# A nanobody on the helices of ribosomal protein uL29

The starting design was a nanobody set against the helical surface of large ribosomal subunit protein uL29 from the Parcubacteria group. Every structure and binding outcome here was predicted, and nothing was measured.

Target: MVFMEYKELKNKSEKELQKLLEDWRNHLRDLRFKASSDQLKNVREIRQTRKNIAQVLFLLGGKKLEKKS

Starting binder: QVQLVETGGGLVQAGGSLRLSCAASGRTISNYYMAWFRQAPGTEREFVALITTDGDANYADSVKGRFVISRDNDKNMAYLQMNSLKSEDTAIYYCGAALVYDDDDEDDDDLKVYWGQGTQVTVSS

Co-folded model of the target and the binder:
Amino acid sequence: MVFMEYKELKNKSEKELQKLLEDWRNHLRDLRFKASSDQLKNVREIRQTRKNIAQVLFLLGGKKLEKKS
Amino acid sequence: QVQLVETGGGLVQAGGSLRLSCAASGRTISNYYMAWFRQAPGTEREFVALITTDGDANYADSVKGRFVISRDNDKNMAYLQMNSLKSEDTAIYYCGAALVYDDDDEDDDDLKVYWGQGTQVTVSS
């Protein structure tokens, strides 16, 4: 599953979120390579992967703020 | 290094409107995804909206149709227009910025997230 909604992500542990981030960064690299080689069938996948990365980044940043107290 | 400052919060009657502003400094936000989160007392921080560098927006189901996120890269600002406000919208609203590059040649530092200090929105019944 490449696409995930915020409500599914919010319940994951920090470790699970960091693993997802790594996986999605690698996936984005592959998509960008395919796009530069004119081999990408679904261009919207790049946009969706970027949104997934952004959601994880915001969740990880939010968890750090909550734990500072 | 990006600093974010939220303004526009306050007290408003149910059914009313407010527009929140997020002023960024230190760097331009043109390459940053911008987001709004909110937190009511005794709860965890909740996603409200995000807007991509290209202007594509996503919303939480609870605010769809009532809230509009926007950005003005020339002014280094992000905005949240809140309409048809309900008492359940009462919270501290936080602006966030996340750097999401396509370029995988850069260090992990280009994925940093920044948060503002928040602005209080109170919706009275």

Numbering runs sequentially along each chain, without an antibody scheme. The binder's Ala35, Phe37, Ala98, Val113 and Trp115 surrounded target Phe58, while its Tyr33 and Val100 met target Ala54. Binder aspartates in CDR2 and CDR3 formed salt bridges with the target's Arg32, Arg47, Arg50 and Lys51. Mutations below always refer to the binder.

## The helix face and its charged rim

The first variant combined Ala35Tyr and Val100Met. Ala35 had rested on target Phe58, and Val100 on target Arg50, Ile53 and Ala54. Predicted binding under these mutations was severely impaired, and no reliable pose emerged. Either larger side chain may have crowded a close fit.

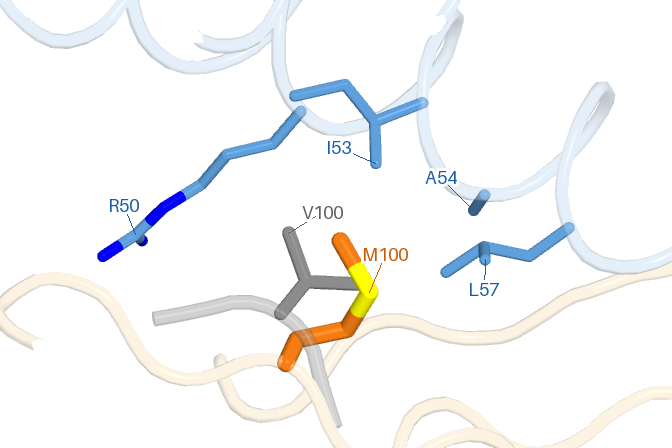
Val100Met beside target Arg50, Ile53, Ala54 and Leu57, with the old side chain gray, the new one orange and target residues blue. Throughout, dashed lines are the polar contacts of just the one model drawn; the description keeps to bonds found in a majority of the models.

Leu50Ala, Tyr101Trp and Asp102Ser came next. Leu50 had grazed target Gln55 and Tyr101 target Leu28, while Asp102 had lain against target Arg32 and paired with target Arg50. This binder was predicted to perform like the starting design, which was retained. Ala50 made no steady contact and Ser102 lost the salt bridge, but Trp101 covered both arginines, perhaps in compensation.

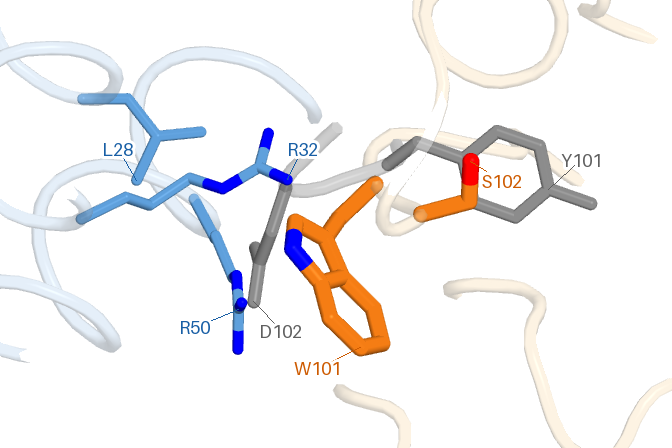
Tyr101Trp and Asp102Ser near target Leu28, Arg32 and Arg50.

Tyr33Arg, Gly96Ala and Asp103Val replaced a ring lying on target Arg50, Lys51 and Ala54, and two residues that brushed target Phe58 and Arg32, respectively. Together they sharply decreased predicted affinity, leaving the pose uncertain. An arginine among positive target side chains was one plausible cause.

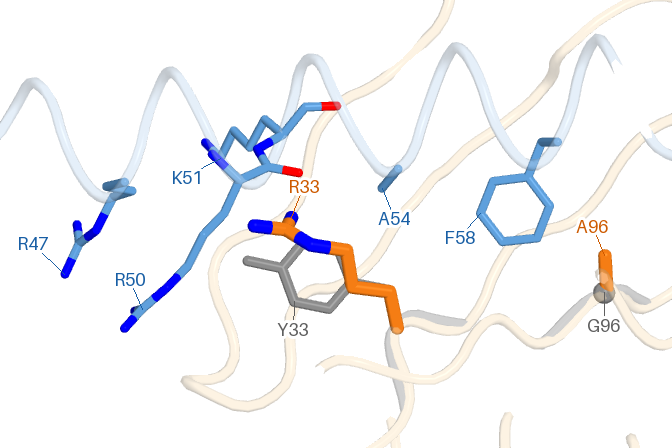
Tyr33Arg and Gly96Ala laid onto the earlier pose, near target Arg50, Lys51, Ala54 and Phe58.

Tyr33Gln changed the same ring, alongside Ala98Gly at target Phe58 and Leu111Ile at target Arg25. Binding was predicted to be impaired, and the binder could not be placed with confidence. Losing the ring and the alanine methyl probably removed useful nonpolar surface.

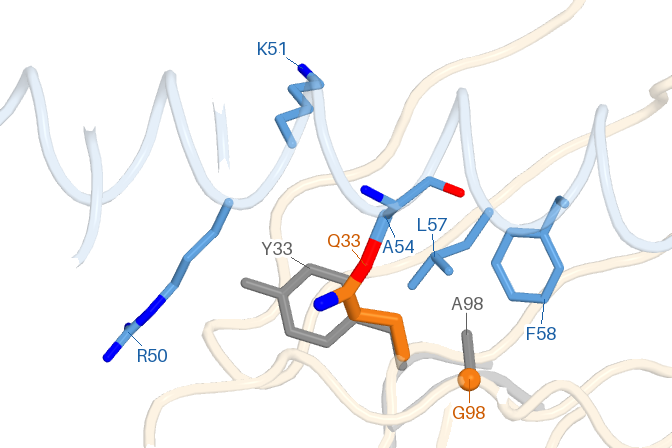
Tyr33Gln and Ala98Gly near target Arg50, Lys51, Ala54, Leu57 and Phe58.

Another variant carried Asp56Gly, Gly96Lys and Asp104Pro. Asp56 had formed salt bridges with target Arg47 and Lys51, Asp104 had paired with target Arg32, and Gly96 had sat at the edge of target Phe58. This binder fell far below the starting design in the prediction, with no dependable pose. It had given up complementary charges, and lysine may not have fitted in glycine's place.

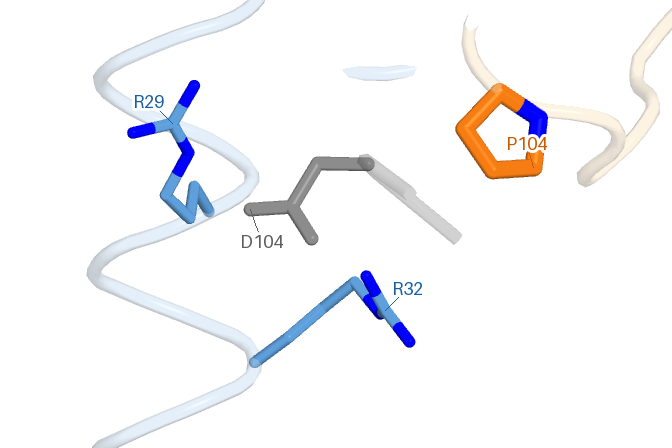
Asp104Pro laid onto the earlier pose, near target Arg29 and Arg32.

## The CDR1 ring and its CDR2 neighbors

Tyr33Phe removed the hydroxyl from the ring on target Arg50, Lys51 and Ala54, and Asp103Trp replaced a residue skimming target Arg32. The pair increased predicted affinity and became the best design so far. Phe33 kept the ring's contacts, while Trp103 only brushed target Arg25 and Arg29. Binder Tyr101 gained a backbone hydrogen bond to target Arg25, and binder Asp102 settled on target Arg29. A shift in CDR3 may therefore have helped, though neither mutation was tested alone.

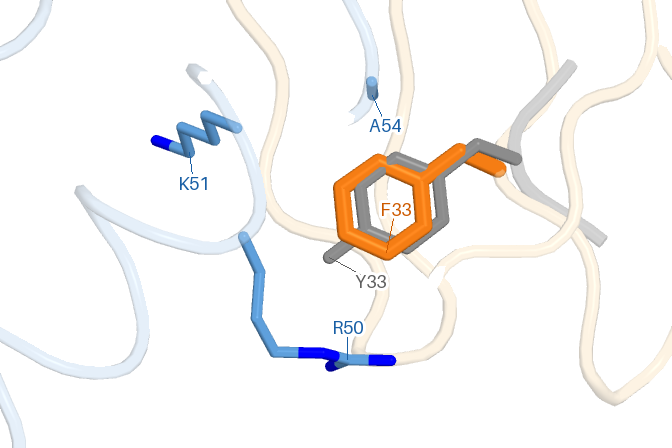
Tyr33Phe against target Arg50, Lys51 and Ala54.

On that background, Phe33Leu was joined by Thr53Arg, at the fringe of target Arg50, and Asp109Ser, at a position without steady contact. Predicted binding was impaired, and no clear pose was found. Leucine may have covered the helix less well than a ring, or the added arginine may have been repelled.

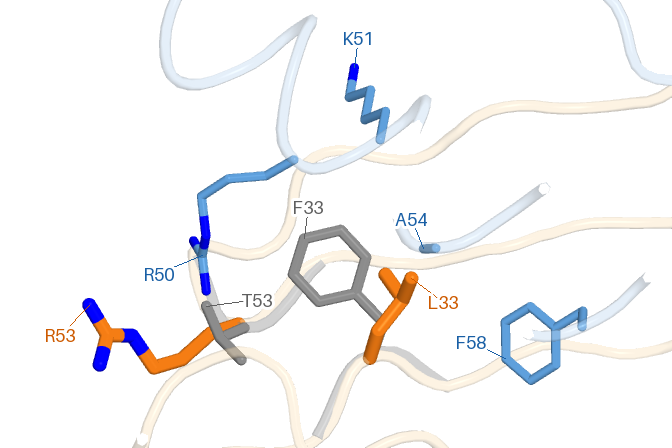
Phe33Leu and Thr53Arg laid onto the earlier pose, near target Arg50, Lys51, Ala54 and Phe58.

Phe33Val and Asp109Gly revisited two of those positions together with Asn58Arg. Asn58 had touched target Phe3 and hydrogen-bonded to target Lys51. This binder was predicted to underperform the best design so far. Arg58 made hydrogen bonds to target Gln48, Asn52 and Gln55, but brought its positive charge near target Lys51. Val33 reached only target Ala54, and the recently gained CDR3 contacts disappeared. The new hydrogen bonds apparently did not offset these costs.

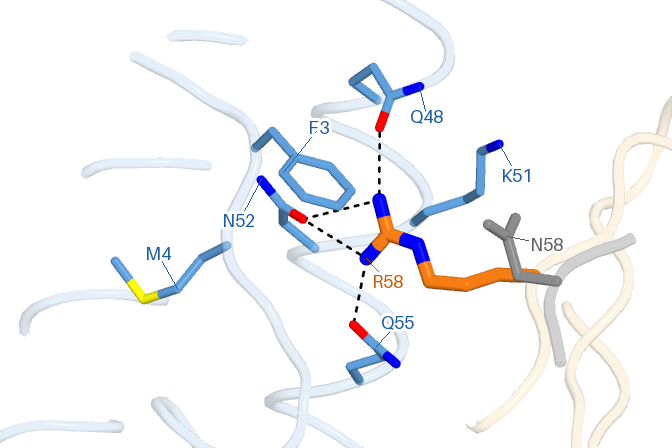
Asn58Arg among target Phe3, Gln48, Lys51, Asn52 and Gln55.

Phe33Trp enlarged the ring, while Thr52Glu and Thr53Asp put acids where threonines had touched target Lys51 and grazed target Arg50. The changes decreased predicted affinity and left the pose unresolved. Although the charges looked complementary, tryptophan or glutamate may have needed more room than was available.

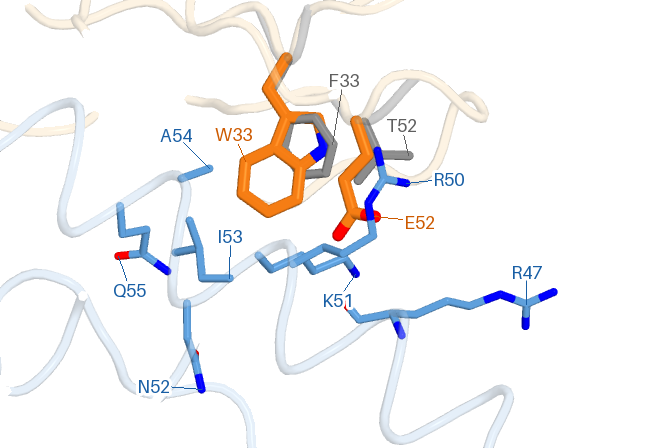
Phe33Trp and Thr52Glu laid onto the earlier pose, near target Arg47, Arg50, Lys51 and Ala54.

## The nonpolar patch and the flanking loops

Asp54Arg, Ala98Val and Tyr101Arg were tried together. Asp54 had lacked a steady partner, Ala98 had touched target Leu57 and Phe58, and Tyr101 had made the backbone hydrogen bond to target Arg25. Predicted binding was improved, making this the best design so far. Val98 extended its contacts to target Ala54, plausibly filling the nonpolar patch better. The arginines were harder to explain: Arg54 lay against the like-charged target Arg47, and Arg101 made only glancing contacts.

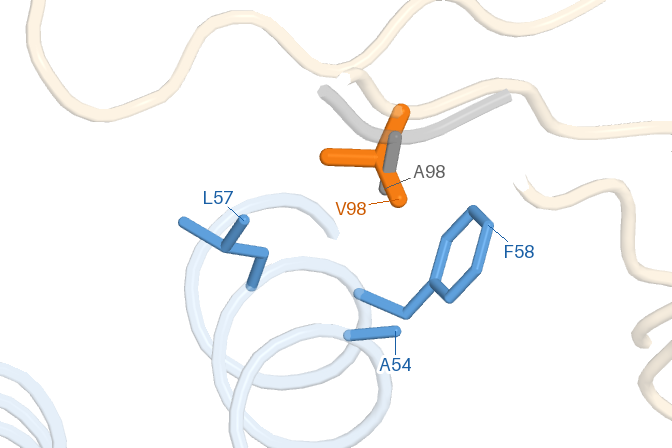
Ala98Val against target Ala54, Leu57 and Phe58.

Leu99Ile altered a residue that scarcely reached target Leu57. The binder bearing it was predicted to perform like the best design so far, and it was not adopted. Isoleucine stayed equally peripheral, which probably explains the lack of effect.

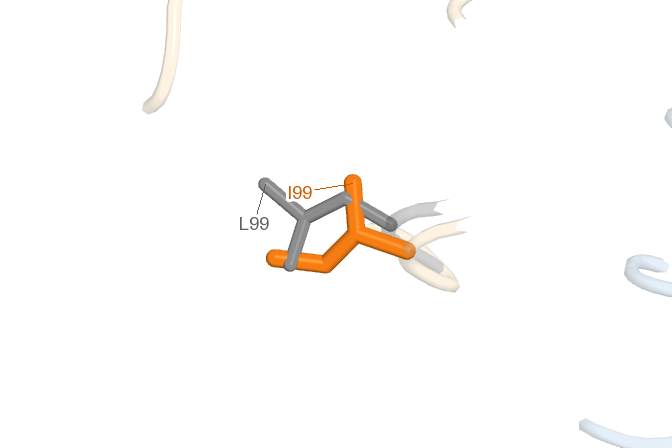
Leu99Ile, with no target residue close enough to be drawn.

Leu99Ile was then combined with Asn58Trp and Trp103Asp. Asn58 had hydrogen-bonded to target Lys51, and Trp103 had skimmed target Arg29 and Arg32. Predicted affinity increased, and all three mutations were carried forward. Trp58 spread across target Arg47, Gln48 and Lys51, and binder Leu50 came to rest on target Lys51 and Ala54. Ile99 and Asp103 remained marginal. An indole suits the long aliphatic stems of basic residues, so Trp58 was a likely contributor, although restoring the acid could also have helped.

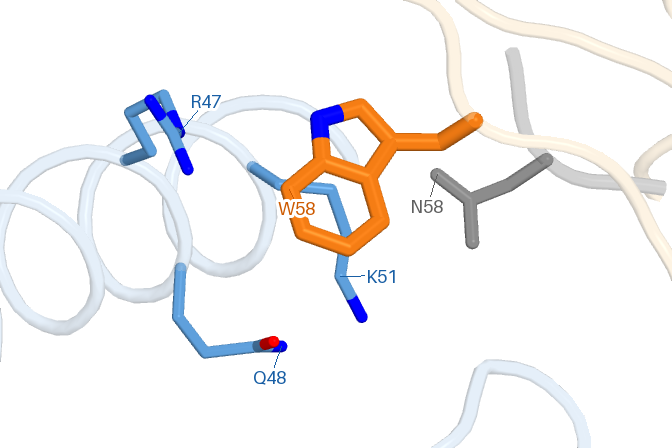
Asn58Trp across target Arg47, Gln48 and Lys51.

Phe33Gln, Leu50Ile and Val100Glu changed three residues that met at target Ala54 and, between them, covered target Arg50, Lys51 and Ile53. Binding was predicted to be greatly impaired, with no trustworthy pose. Burying polar groups against the small nonpolar alanine was probably costly.

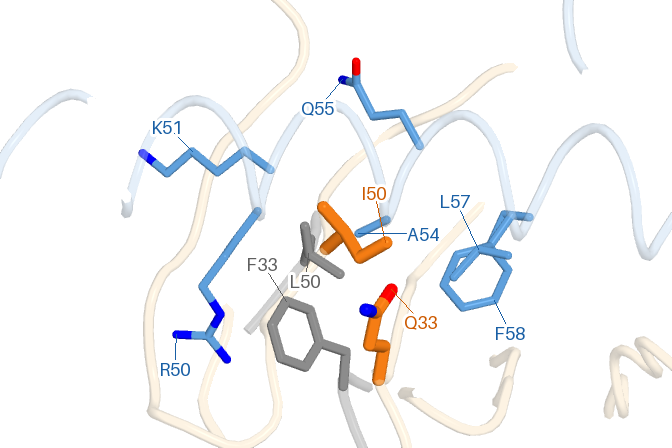
Phe33Gln and Leu50Ile near target Arg50, Lys51, Ala54 and Gln55.

## The CDR3 edge

Arg101Trp, made alone, replaced a residue that by then had a backbone hydrogen bond to target Arg25. This binder was predicted to underperform the best design so far. Trp101 lay on target Leu28, Arg29 and Arg32, while binder Asp102 lost its contacts with those same residues. The indole seemed to displace its neighbor, which may explain why it was tolerated earlier, when position 102 was changed too.

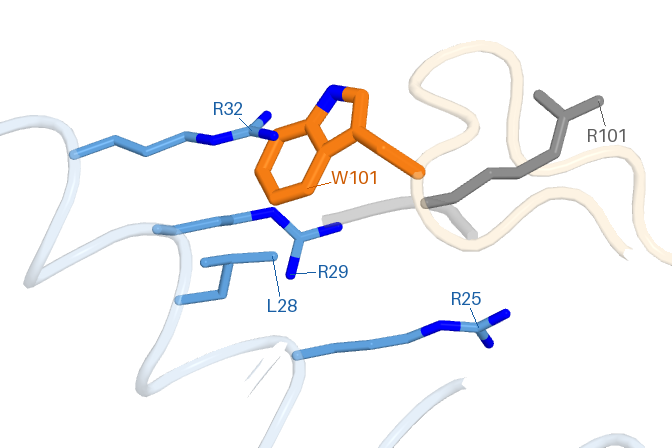
Arg101Trp near target Arg25, Leu28, Arg29 and Arg32.

Arg101Glu was tested with Phe33Gln, at target Arg50 and Ala54, and Ala35Leu, at target Phe58. The combination decreased predicted affinity by a wide margin. Leu35 still touched target Phe58, but Gln33 made only faint contact, and Glu101 lost the backbone hydrogen bond and merely grazed target Arg32. Weaker packing at the center may have combined with a looser CDR3.

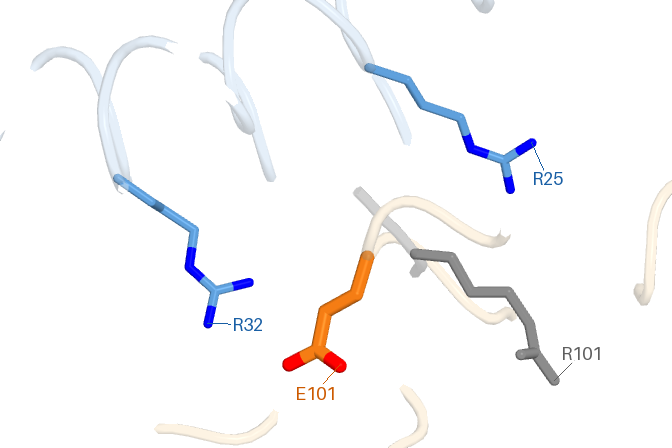
Arg101Glu near target Arg25 and Arg32.

## CDR2 and the neighboring contacts

Thr52Ser removed a methyl from a residue that no longer touched the target consistently. Predicted binding was improved, and this became the best design so far. Ser52 also lacked steady contact. Binder Asp56 moved onto target Arg47, while binder Trp58 left target Gln48 and binder Asp102 packed less against target Arg32. The contacts did not clearly explain the gain.

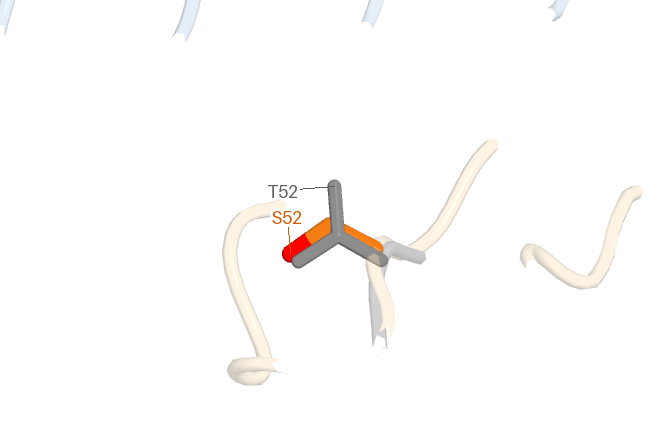
Thr52Ser, with no target residue near enough to be shown.

Asp56Glu lengthened the acid resting on target Arg47. The resulting binder was predicted to match the best design so far, so aspartate stayed. Glu56 formed a salt bridge with that arginine, but such pairs often gain little when water competes for both charges.

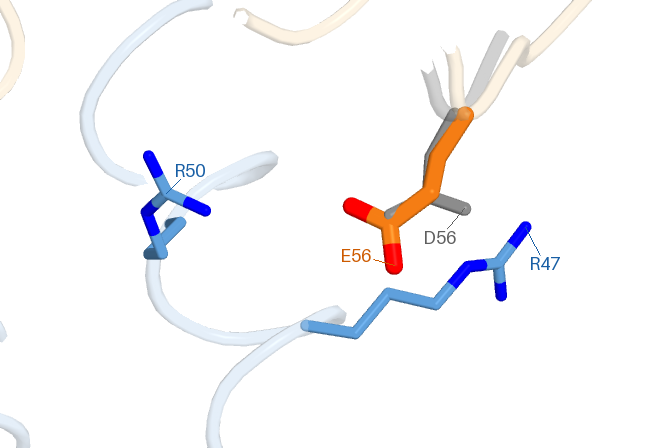
Asp56Glu near target Arg47 and Arg50.

Trp58Asn was paired with Asp102Ser. Trp58 had covered target Arg47 and Lys51, while Asp102 had contacted target Leu28 and Arg29 and formed a salt bridge with target Arg32. These changes decreased predicted affinity. Asn58 reached only target Lys51, and binder Leu50 and Asp56 lost their packing. Ser102 kept most contacts, with a hydrogen bond replacing the salt bridge. Since serine had been tolerated in an earlier combination, losing the indole was the likelier cause.

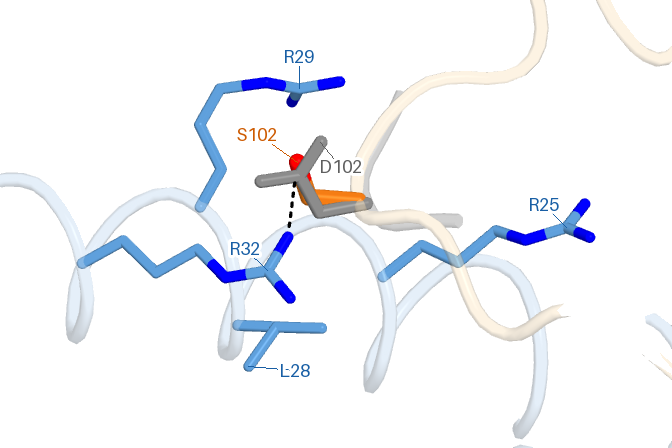
Asp102Ser near target Arg25, Leu28, Arg29 and Arg32.

Phe33Gly removed the ring from target Arg50 and Ala54, and Val98Ser put a small polar residue against target Ala54, Leu57 and Phe58. Predicted binding was severely impaired, and no convincing pose remained. Both mutations probably stripped packing from the center of the interface.

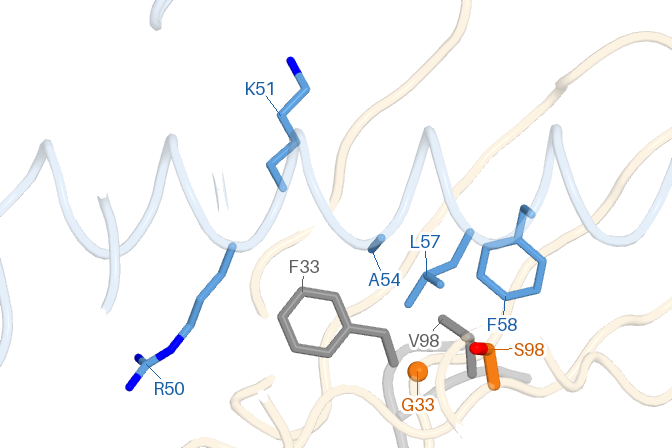
Val98Ser and Phe33Gly near target Arg50, Ala54, Leu57 and Phe58.

## What the target wants from a binder

The best design overall was the one completed by Thr52Ser, which also carried Tyr33Phe, Asp54Arg, Asn58Trp, Ala98Val, Leu99Ile and Tyr101Arg. It was predicted to bind far better than the start, with moderate confidence in its interface.

Final binder: QVQLVETGGGLVQAGGSLRLSCAASGRTISNYFMAWFRQAPGTEREFVALISTRGDAWYADSVKGRFVISRDNDKNMAYLQMNSLKSEDTAIYYCGAVIVRDDDDEDDDDLKVYWGQGTQVTVSS

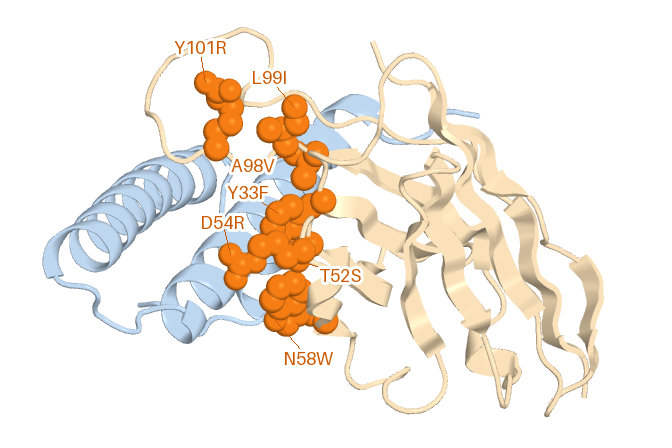
The final complex, with the target pale blue, the binder pale orange and side chains that differ from the start as orange spheres.

The predictions favored snug nonpolar cover for target Ile53, Ala54, Leu57 and Phe58. On the binder, this meant phenylalanine at 33, a small alanine at 35, leucine at 50, and valines at 98 and 100. The binder's Phe37, Val113 and Trp115 completed the patch, though they were never varied.

At the basic rim, the predictions favored binder Trp58 across target Arg47 and Lys51, with serine at 52 and either acid at 56. Binder Arg101 and Asp102 held the CDR3 edge through backbone hydrogen bonds to target Arg25 and Arg29 and a salt bridge to target Arg32.

The predictions argued against anything but phenylalanine or tyrosine at binder position 33, bulk at 35 or 96, glycine or polar residues at 98 or 100, and an indole at 101 beside Asp102. Only the last of these was isolated, so the others remain inferences from combined mutations. Overall, close packing was a better guide to predicted binding than added charge pairs or hydrogen bonds.